User: The target is a phage-related protein from Hyphomicrobiales.

Target sequence: MPDQPEPSRQVIFVASARRDIQAMPAEVRREFGQALFEAECGGKHPHAKPLKGIEAVEVVTDFDGDTFRAVYTVKLEGFIFVLDAFQKKSTVKRKTAVVDLDRIRKRLAAAKEMHKALLKLRDAG

Starting binder sequence: SEIIETFEKIFNRIKELGNKDEQKAKKLYEKVKAGNTSAKLMKKTFRELKGIKVDDDDIDILLSMLEVLLRGLN

Modelled complex:
Amino acid sequence: MPDQPEPSRQVIFVASARRDIQAMPAEVRREFGQALFEAECGGKHPHAKPLKGIEAVEVVTDFDGDTFRAVYTVKLEGFIFVLDAFQKKSTVKRKTAVVDLDRIRKRLAAAKEMHKALLKLRDAG
Amino acid sequence: SEIIETFEKIFNRIKELGNKDEQKAKKLYEKVKAGNTSAKLMKKTFRELKGIKVDDDDIDILLSMLEVLLRGLN
Repeated sequence: MPDQPEPSRQVIFVASARRDIQAMPAEVRREFGQALFEAECGGKHPHAKPLKGIEAVEVVTDFDGDTFRAVYTVKLEGFIFVLDAFQKKSTVKRKTAVVDLDRIRKRLAAAKEMHKALLKLRDAG
Repeated sequence: SEIIETFEKIFNRIKELGNKDEQKAKKLYEKVKAGNTSAKLMKKTFRELKGIKVDDDDIDILLSMLEVLLRGLN
């Protein structure tokens, strides 16, 4: 009996998402890495929450008084697109500079186009 | 919307070349990547040729889309 799941989906990082995660503390990187591995295997990270109005999920991790978020798709067959990763500063009073939802929506639209192309390439092979 | 449509046109052109001549499609991709290594140069090119203001994120998105296209050519 297999004790470990095998990846059945492919993770694709959109735009700066890989660099943004790589710049995070090691503990945060490990948590997001685990979440993405679970998504690759068809599972759901316990702390993954759907975003309202956007076809993506968010994982939230606290570290050393700061909050970190990663956003990725789960409904684009065969693939997990990592759209964004960022730190939410607790010292920002009005939260006017925390989350760029327009950036996430733009990257999701791009991920959907990449997904169409990837499916066509797989079907042609 | 306009940004996505512009990316789609460039994407389809590279894909069309890849279906006809893999080596030419690879050369076009490398010229786009090498000729637009500076975000400033790429933004200027899009603004002057397409009349569209693009930022660093738009460029990174374009490069992600082009990389996906070229996976099927390798």

All structures and effects on binding here are computed predictions, and none has been tested by experiment.

True or false: D57A in the binder would boost its affinity for the target.

Expert: False; predicted affinity goes down. In the parent, meaning the best design so far, D57 sits on the binder's fourth helix, where it rests against target R103 and forms a salt bridge with target R107. Alanine has neither the charge nor the reach for that, and the variant has no reliably modelled placement on the target. This basic patch seems to call for an acidic partner. The starting design remains the parent.

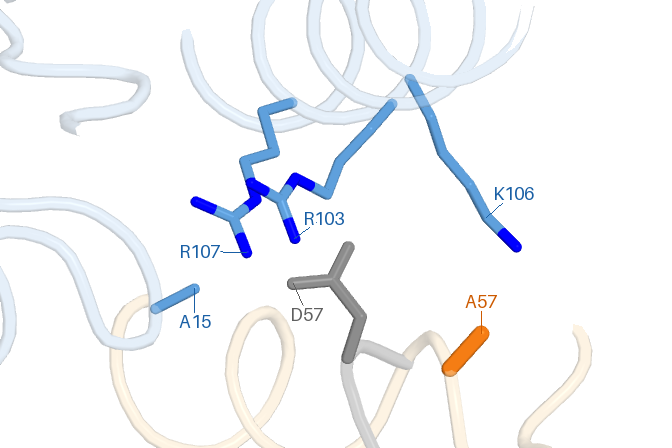
D57A is shown with target A15, R103, K106 and R107, with the old side chain in gray, the new one in orange and the target's residues in blue. These views use one predicted model apiece and draw its polar contacts as dashes; some don't hold up in repeat predictions, and the text doesn't count them.

User: Which direction does the affinity for the target move with G72M?

Expert: Nowhere; it is predicted to stay about where it is. Binder G72, late in helix 4, only grazes target L121, while methionine lies against both L118 and L121. Those leucines are a reasonable match for a hydrophobic side chain, but the added contact brings no clear benefit, and the mutation is not kept.

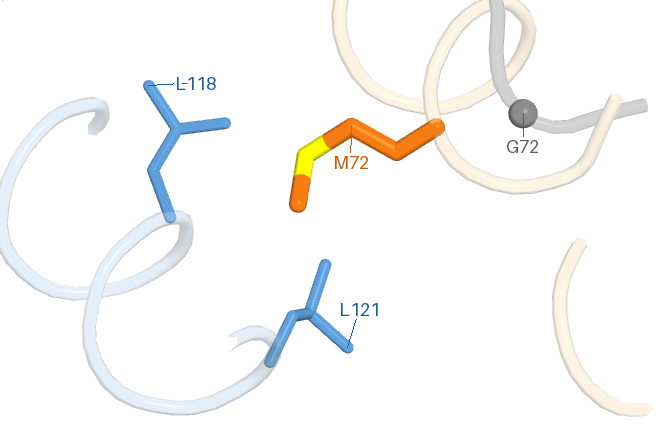
G72M is shown with target L118 and L121, with the old binder laid onto the new pose.

User: What happens to binding of the target when the binder carries I14M?

Expert: Binding is expected to stay level. Position 14 is on the binder's first helix, and neither isoleucine nor methionine makes lasting contact with the target. One hydrophobic residue apparently stands in for the other, and the parent is unchanged.

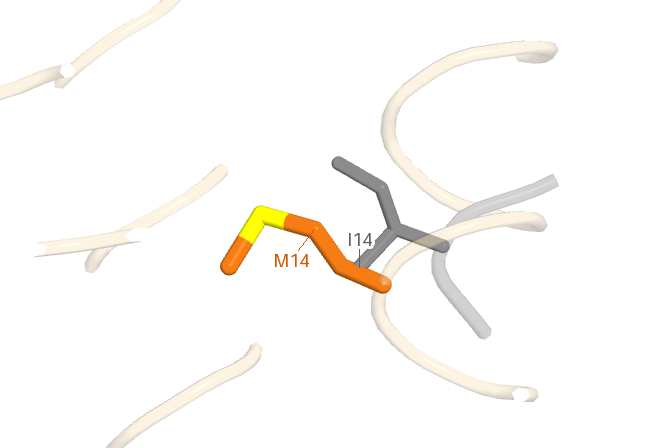
I14M is shown, with no target residue near enough to draw.

User: What's I4M likely to do to binding?

Expert: Likely nothing, according to the prediction. Binder I4, on helix 1, just brushes target E113, and methionine holds no steady contact. So marginal a touch probably contributes little. The parent keeps I4.

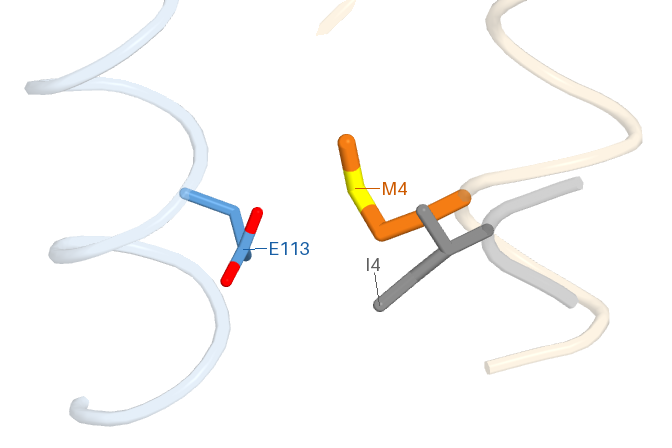
I4M is shown with target E113, with the old binder superimposed on the new pose.

User: Does R71K favour binding or disfavour it?

Expert: Neither, it seems from the model. Binder R71, on helix 4, only just reaches target Q10. Lysine preserves the positive charge but is shorter, and that faint contact disappears at no evident cost. R71 stays.

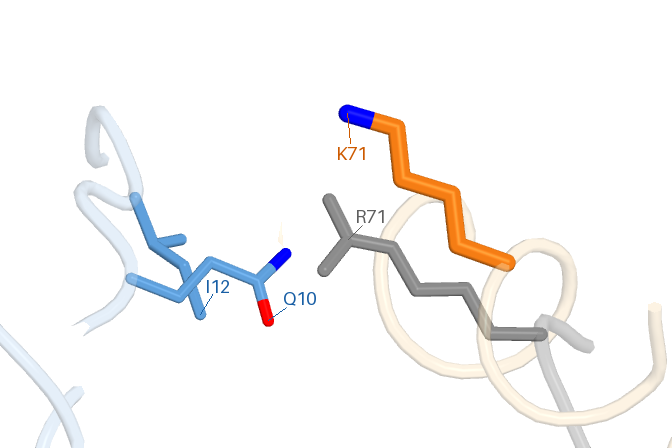
R71K is shown with target Q10 and I12.

User: True or false: S64D/V68I would boost the binder's affinity for the target.

Expert: False; predicted affinity stays level. Both positions are on helix 4. Binder S64 hydrogen-bonds to the backbone of target A15, and aspartate keeps such a bond while also meeting target M114. At position 68, isoleucine sits against target M114 and L118 just as valine does. Meanwhile, binder I61 loses its contact with target R107. Each new residue seems able to do the old one's job, but the pair offers no net gain and is not carried forward.

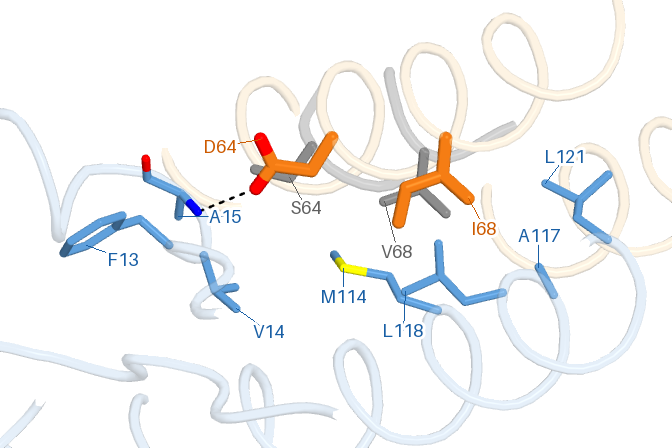
S64D/V68I is shown with target F13, V14, A15, M114, A117, L118 and L121.

User: Which direction does the affinity move with D57A/I61E?

Expert: Downward, in the prediction. In the parent's helix 4, D57 pairs with target R107, and I61 lies against target K106 and R107. Glutamate might look suited to those basic residues, but their long hydrocarbon stems also make a good surface for isoleucine. The variant cannot be placed on the target with confidence. Since D57A is unfavourable alone, the effect of I61E is unclear, except that it fails to rescue the loss. Neither is kept.

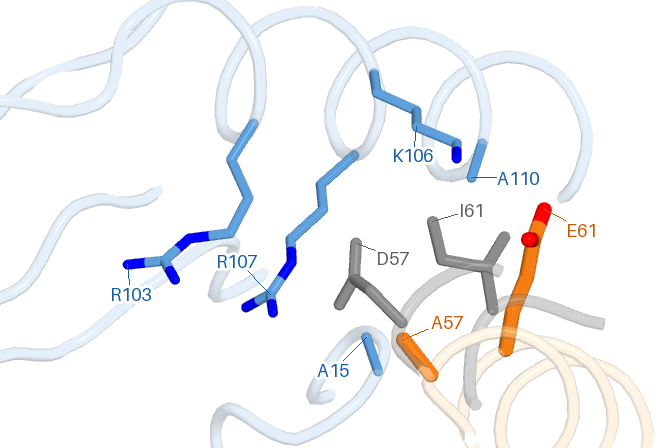
D57A/I61E is shown with target A15, R103, K106, R107 and A110.

User: What happens to binding when the binder carries D57I/L69Y?

Expert: Binding is predicted to deteriorate. Isoleucine cannot replace the salt bridge from binder D57 to target R107. Further along helix 4, L69 only skims target L121, and tyrosine puts a larger ring there. No dependable complex emerges, so the new contacts are unknown. The result fits a need for the acid at 57, though L69Y may contribute too. The parent stands.

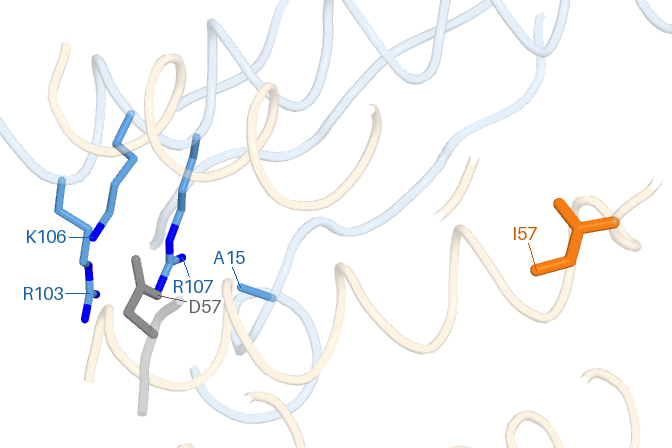
D57I is shown with target A15, R103, K106 and R107, with the variant laid onto the parent's pose.

User: What's I4R/V68I likely to do to binding?

Expert: Likely nothing; the computed result is about the same. Arginine at binder position 4 could in principle pair with target E113, which I4 grazes, but it forms no stable contact. Binder I68 retains the packing against target M114 and L118 and also reaches target I12. Isoleucine again looks acceptable at 68 without being an advance, and neither mutation is retained.

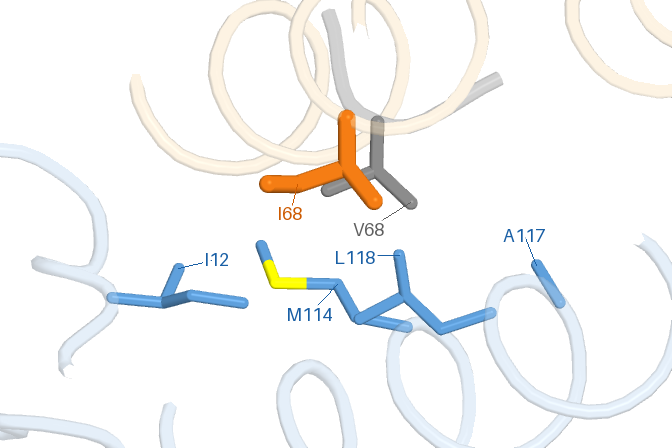
V68I is shown with target I12, M114, A117 and L118.

User: Does M65I favour binding or disfavour it?

Expert: Disfavours it, the prediction says. Binder M65, in the middle of helix 4, nestles against target A110 and M114. With isoleucine, the binder's position on the target becomes uncertain. Both residues are hydrophobic, so shape is the likelier cause: methionine is long and flexible, whereas isoleucine branches next to the backbone and may not fit the same space. M65 stays.

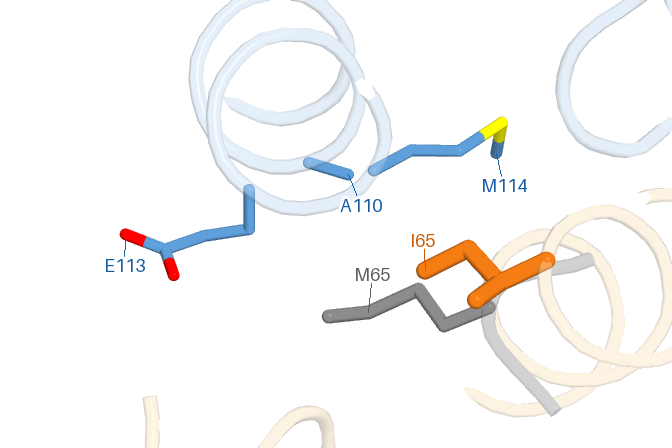
M65I is shown with target A110, E113 and M114.

User: True or false: K15L would boost the binder's affinity.

Expert: False; modelled affinity stays level. Neither lysine nor leucine at this helix 1 position engages the target consistently, which may be why removing the charge matters so little. The parent is unchanged.

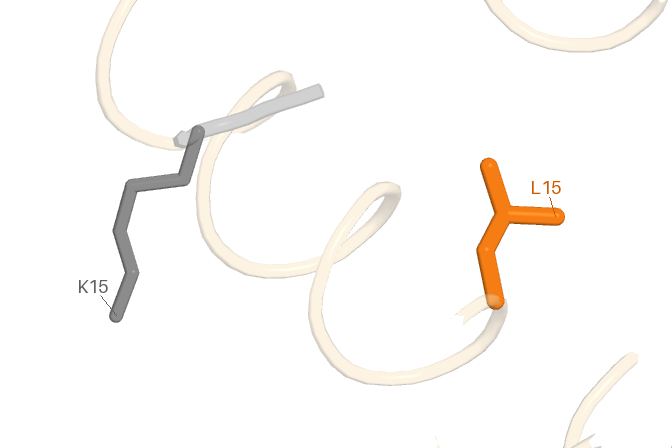
K15L is shown with the old binder laid onto the new pose and no target residue close enough to draw.

User: Which direction does the affinity move with V68F?

Expert: Downward, as modelled. Binder V68 fits against target M114 and L118, and phenylalanine leaves no trustworthy bound arrangement. Because the variants with isoleucine here hold level, the site appears to accept a little extra bulk, while a rigid aromatic ring is probably too much. The parent keeps valine.

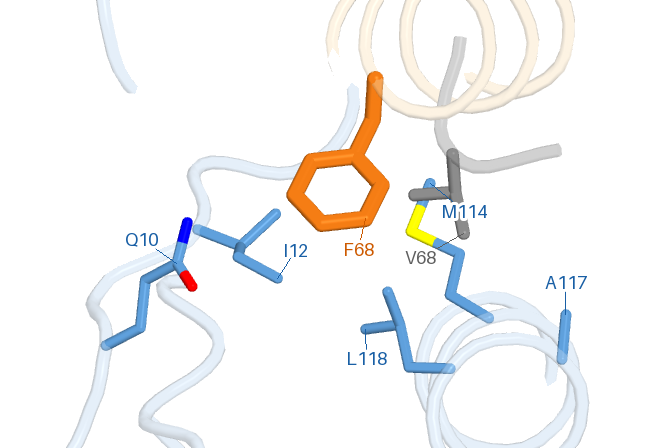
V68F is shown with target Q10, I12, M114, A117 and L118.

User: What happens to binding when the binder carries V68K?

Expert: Binding is expected to deteriorate. Lysine puts a long, charged side chain where valine meets the hydrophobic M114 and L118 of the target, and again the complex cannot be modelled confidently. Burying a charge without a partner is costly, which suggests that position 68 needs to be nonpolar as well as compact. V68K is dropped.

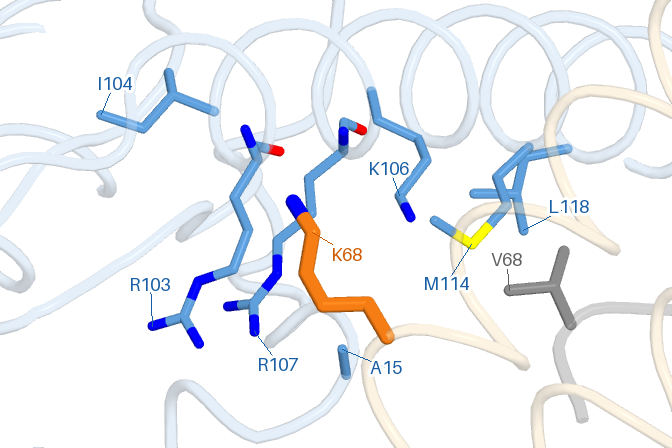
V68K is shown with target residues including A15, R107, M114 and L118, with the variant laid onto the parent's pose.

User: What's Y29F/S64D likely to do to binding?

Expert: Likely nothing, going by the prediction. Binder position 29, on helix 2, has no persistent target contact with or without its hydroxyl. At 64, aspartate once more preserves a hydrogen bond to the backbone of target A15 and adds contact with target M114. Either small polar residue seems to serve, and the parent stays as it is.

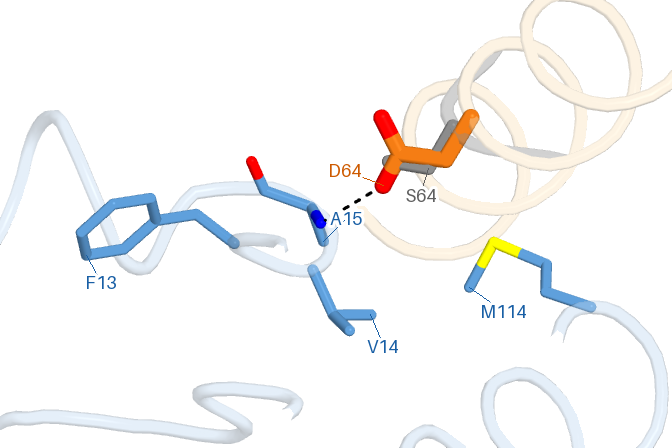
S64D is shown with target F13, V14, A15 and M114.

User: Does D60V/V68W favour binding or disfavour it?

Expert: It is predicted to disfavour it. Binder D60, on helix 4, leans on target A15 and forms a salt bridge with target R19, which valine cannot do. Tryptophan brings a very large ring to where V68 meets target M114 and L118. The variant finds no convincing position on the target. Crowding at 68 would agree with V68F, but the cost of D60V cannot be separated out. Neither is kept.

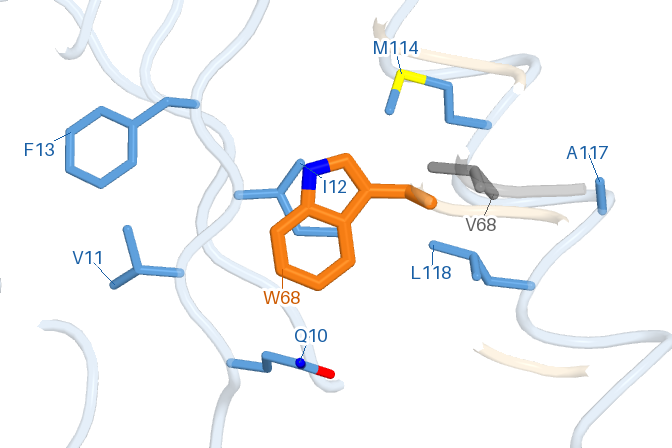
V68W is shown with target residues including Q10, I12, M114, A117 and L118.

User: True or false: I4M/M65N would boost the binder's affinity.

Expert: False; computed affinity goes down. The bound structure is too uncertain to read new contacts from. I4M alone changes little, so M65N is the likely cause: short, polar asparagine is a poor substitute for methionine against target A110 and M114. Together with M65I, this suggests that both length and hydrophobic character matter at 65. The starting design is still the parent.

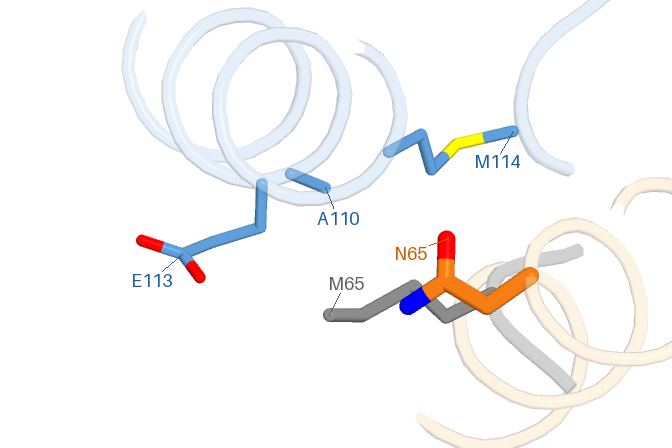
M65N is shown with target A110, E113 and M114.

User: Which direction does the affinity move with E8Q/I14F?

Expert: Upward, and by a large predicted margin. In the parent, E8 on helix 1 lies close to target E113, putting like charges side by side. Glutamine is similar in size but neutral, and it both hydrogen-bonds to E113 and rests against it. Binder F14, like I14, makes no steady target contact. Relief of charge repulsion is a plausible explanation, but neither mutation is tested alone, and F14 could act through the binder's own fold. E8Q/I14F becomes the parent.

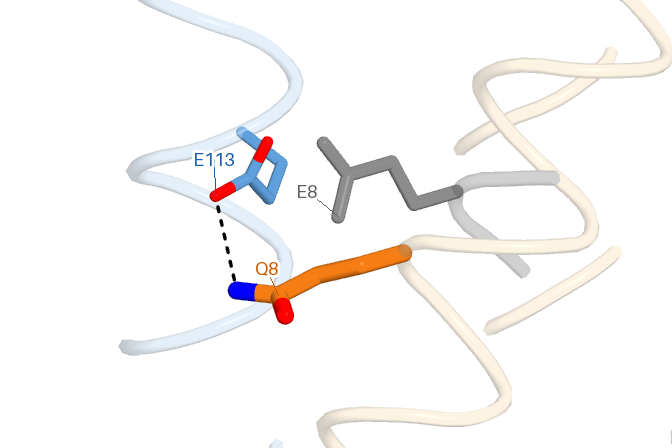
E8Q is shown with target E113.

User: What happens to binding when this parent also carries E22Y?

Expert: Binding is predicted to improve. Position 22 is on the binder's second helix, and neither glutamate nor tyrosine holds a contact with the target. Elsewhere, binder R71 gains a hydrogen bond to target Q10, binder I4 loses contact with target A109, and binder Q8 gives up its hydrogen bond and packing with target E113. These shifts do not readily explain the gain, though they suggest that the Q8 hydrogen bond is dispensable. E22Y is carried forward into the parent.

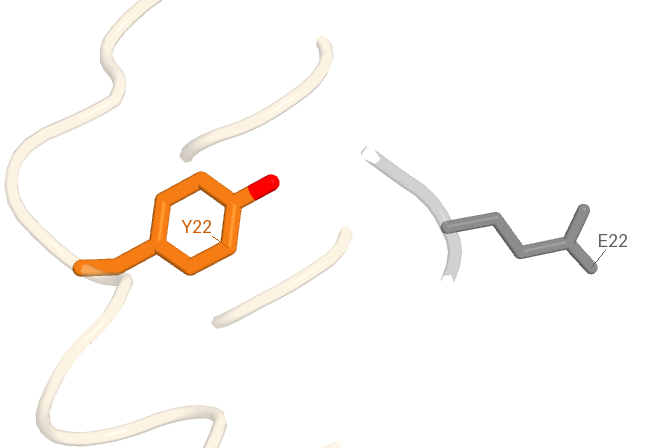
E22Y is shown with the old binder superimposed on the new pose and no target residue near enough to draw.

User: What's N12K likely to do to binding?

Expert: Likely diminish it, and the predicted drop is large. Neither asparagine nor lysine at this helix 1 position contacts the target steadily. Binder S64 loses its packing against target M114, and binder R71 loses its hydrogen bond to target Q10. In exchange, binder D55 gains a salt bridge with target K106, and binder V68 reaches target I12. This mixed trade does not account for so large a loss, and the effect may be indirect. The parent keeps N12.

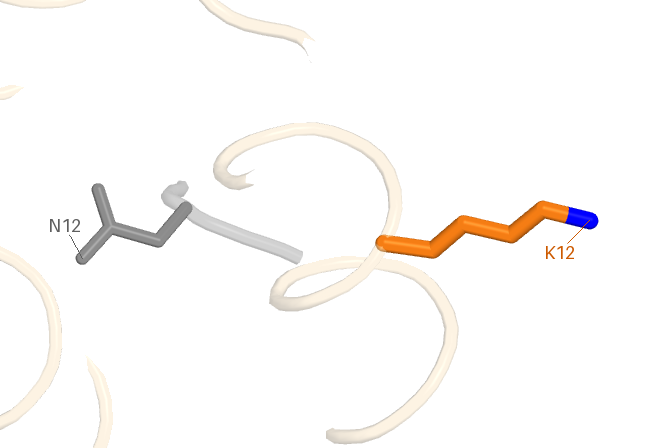
N12K is shown with the old binder laid onto the new pose and no target residue within drawing range.

User: Which design comes out best overall?

Expert: The one carrying E8Q/I14F/E22Y. It is predicted to bind far better than the starting design, and its interface is modelled with confidence.

Final binder sequence: SEIIETFQKIFNRFKELGNKDYQKAKKLYEKVKAGNTSAKLMKKTFRELKGIKVDDDDIDILLSMLEVLLRGLN

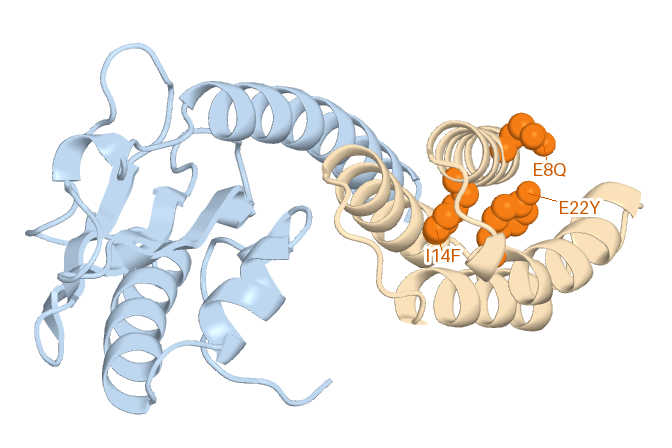
The whole final complex is shown with the target in pale blue, the binder in pale orange and the side chains that differ from the start as orange spheres.

User: What does this target want from a binder?

Expert: The predictions favour an interface carried by the binder's helix 4, acidic at one end and hydrophobic further along. Binder D57, D58 and D60 form salt bridges with target R107, K106 and R19, respectively. The case for an acid is clearest at 57, the only one of these mutated alone. Binder I61 supplies a nonpolar surface for target K106 and R107.

Around target M114, shape appears to matter. Binder position 65, which meets target E113 and M114 in the final design, favours long, flexible methionine over isoleucine or asparagine. Position 68 favours compact valine or isoleucine against target M114 and L118. A small polar residue at 64, serine or aspartate, hydrogen-bonds to the backbone of target A15, and binder R71 adds a hydrogen bond to target Q10, although its worth is not isolated.

Outside that helix, the predictions favour neutral glutamine at binder position 8 together with phenylalanine at 14, as well as tyrosine at 22, for reasons the contacts only partly reveal. They argue against removing the acid at 57, shortening or branching the side chain at 65, placing an aromatic ring or lysine at 68, and introducing lysine at 12. A negative charge facing target E113 is probably also best avoided.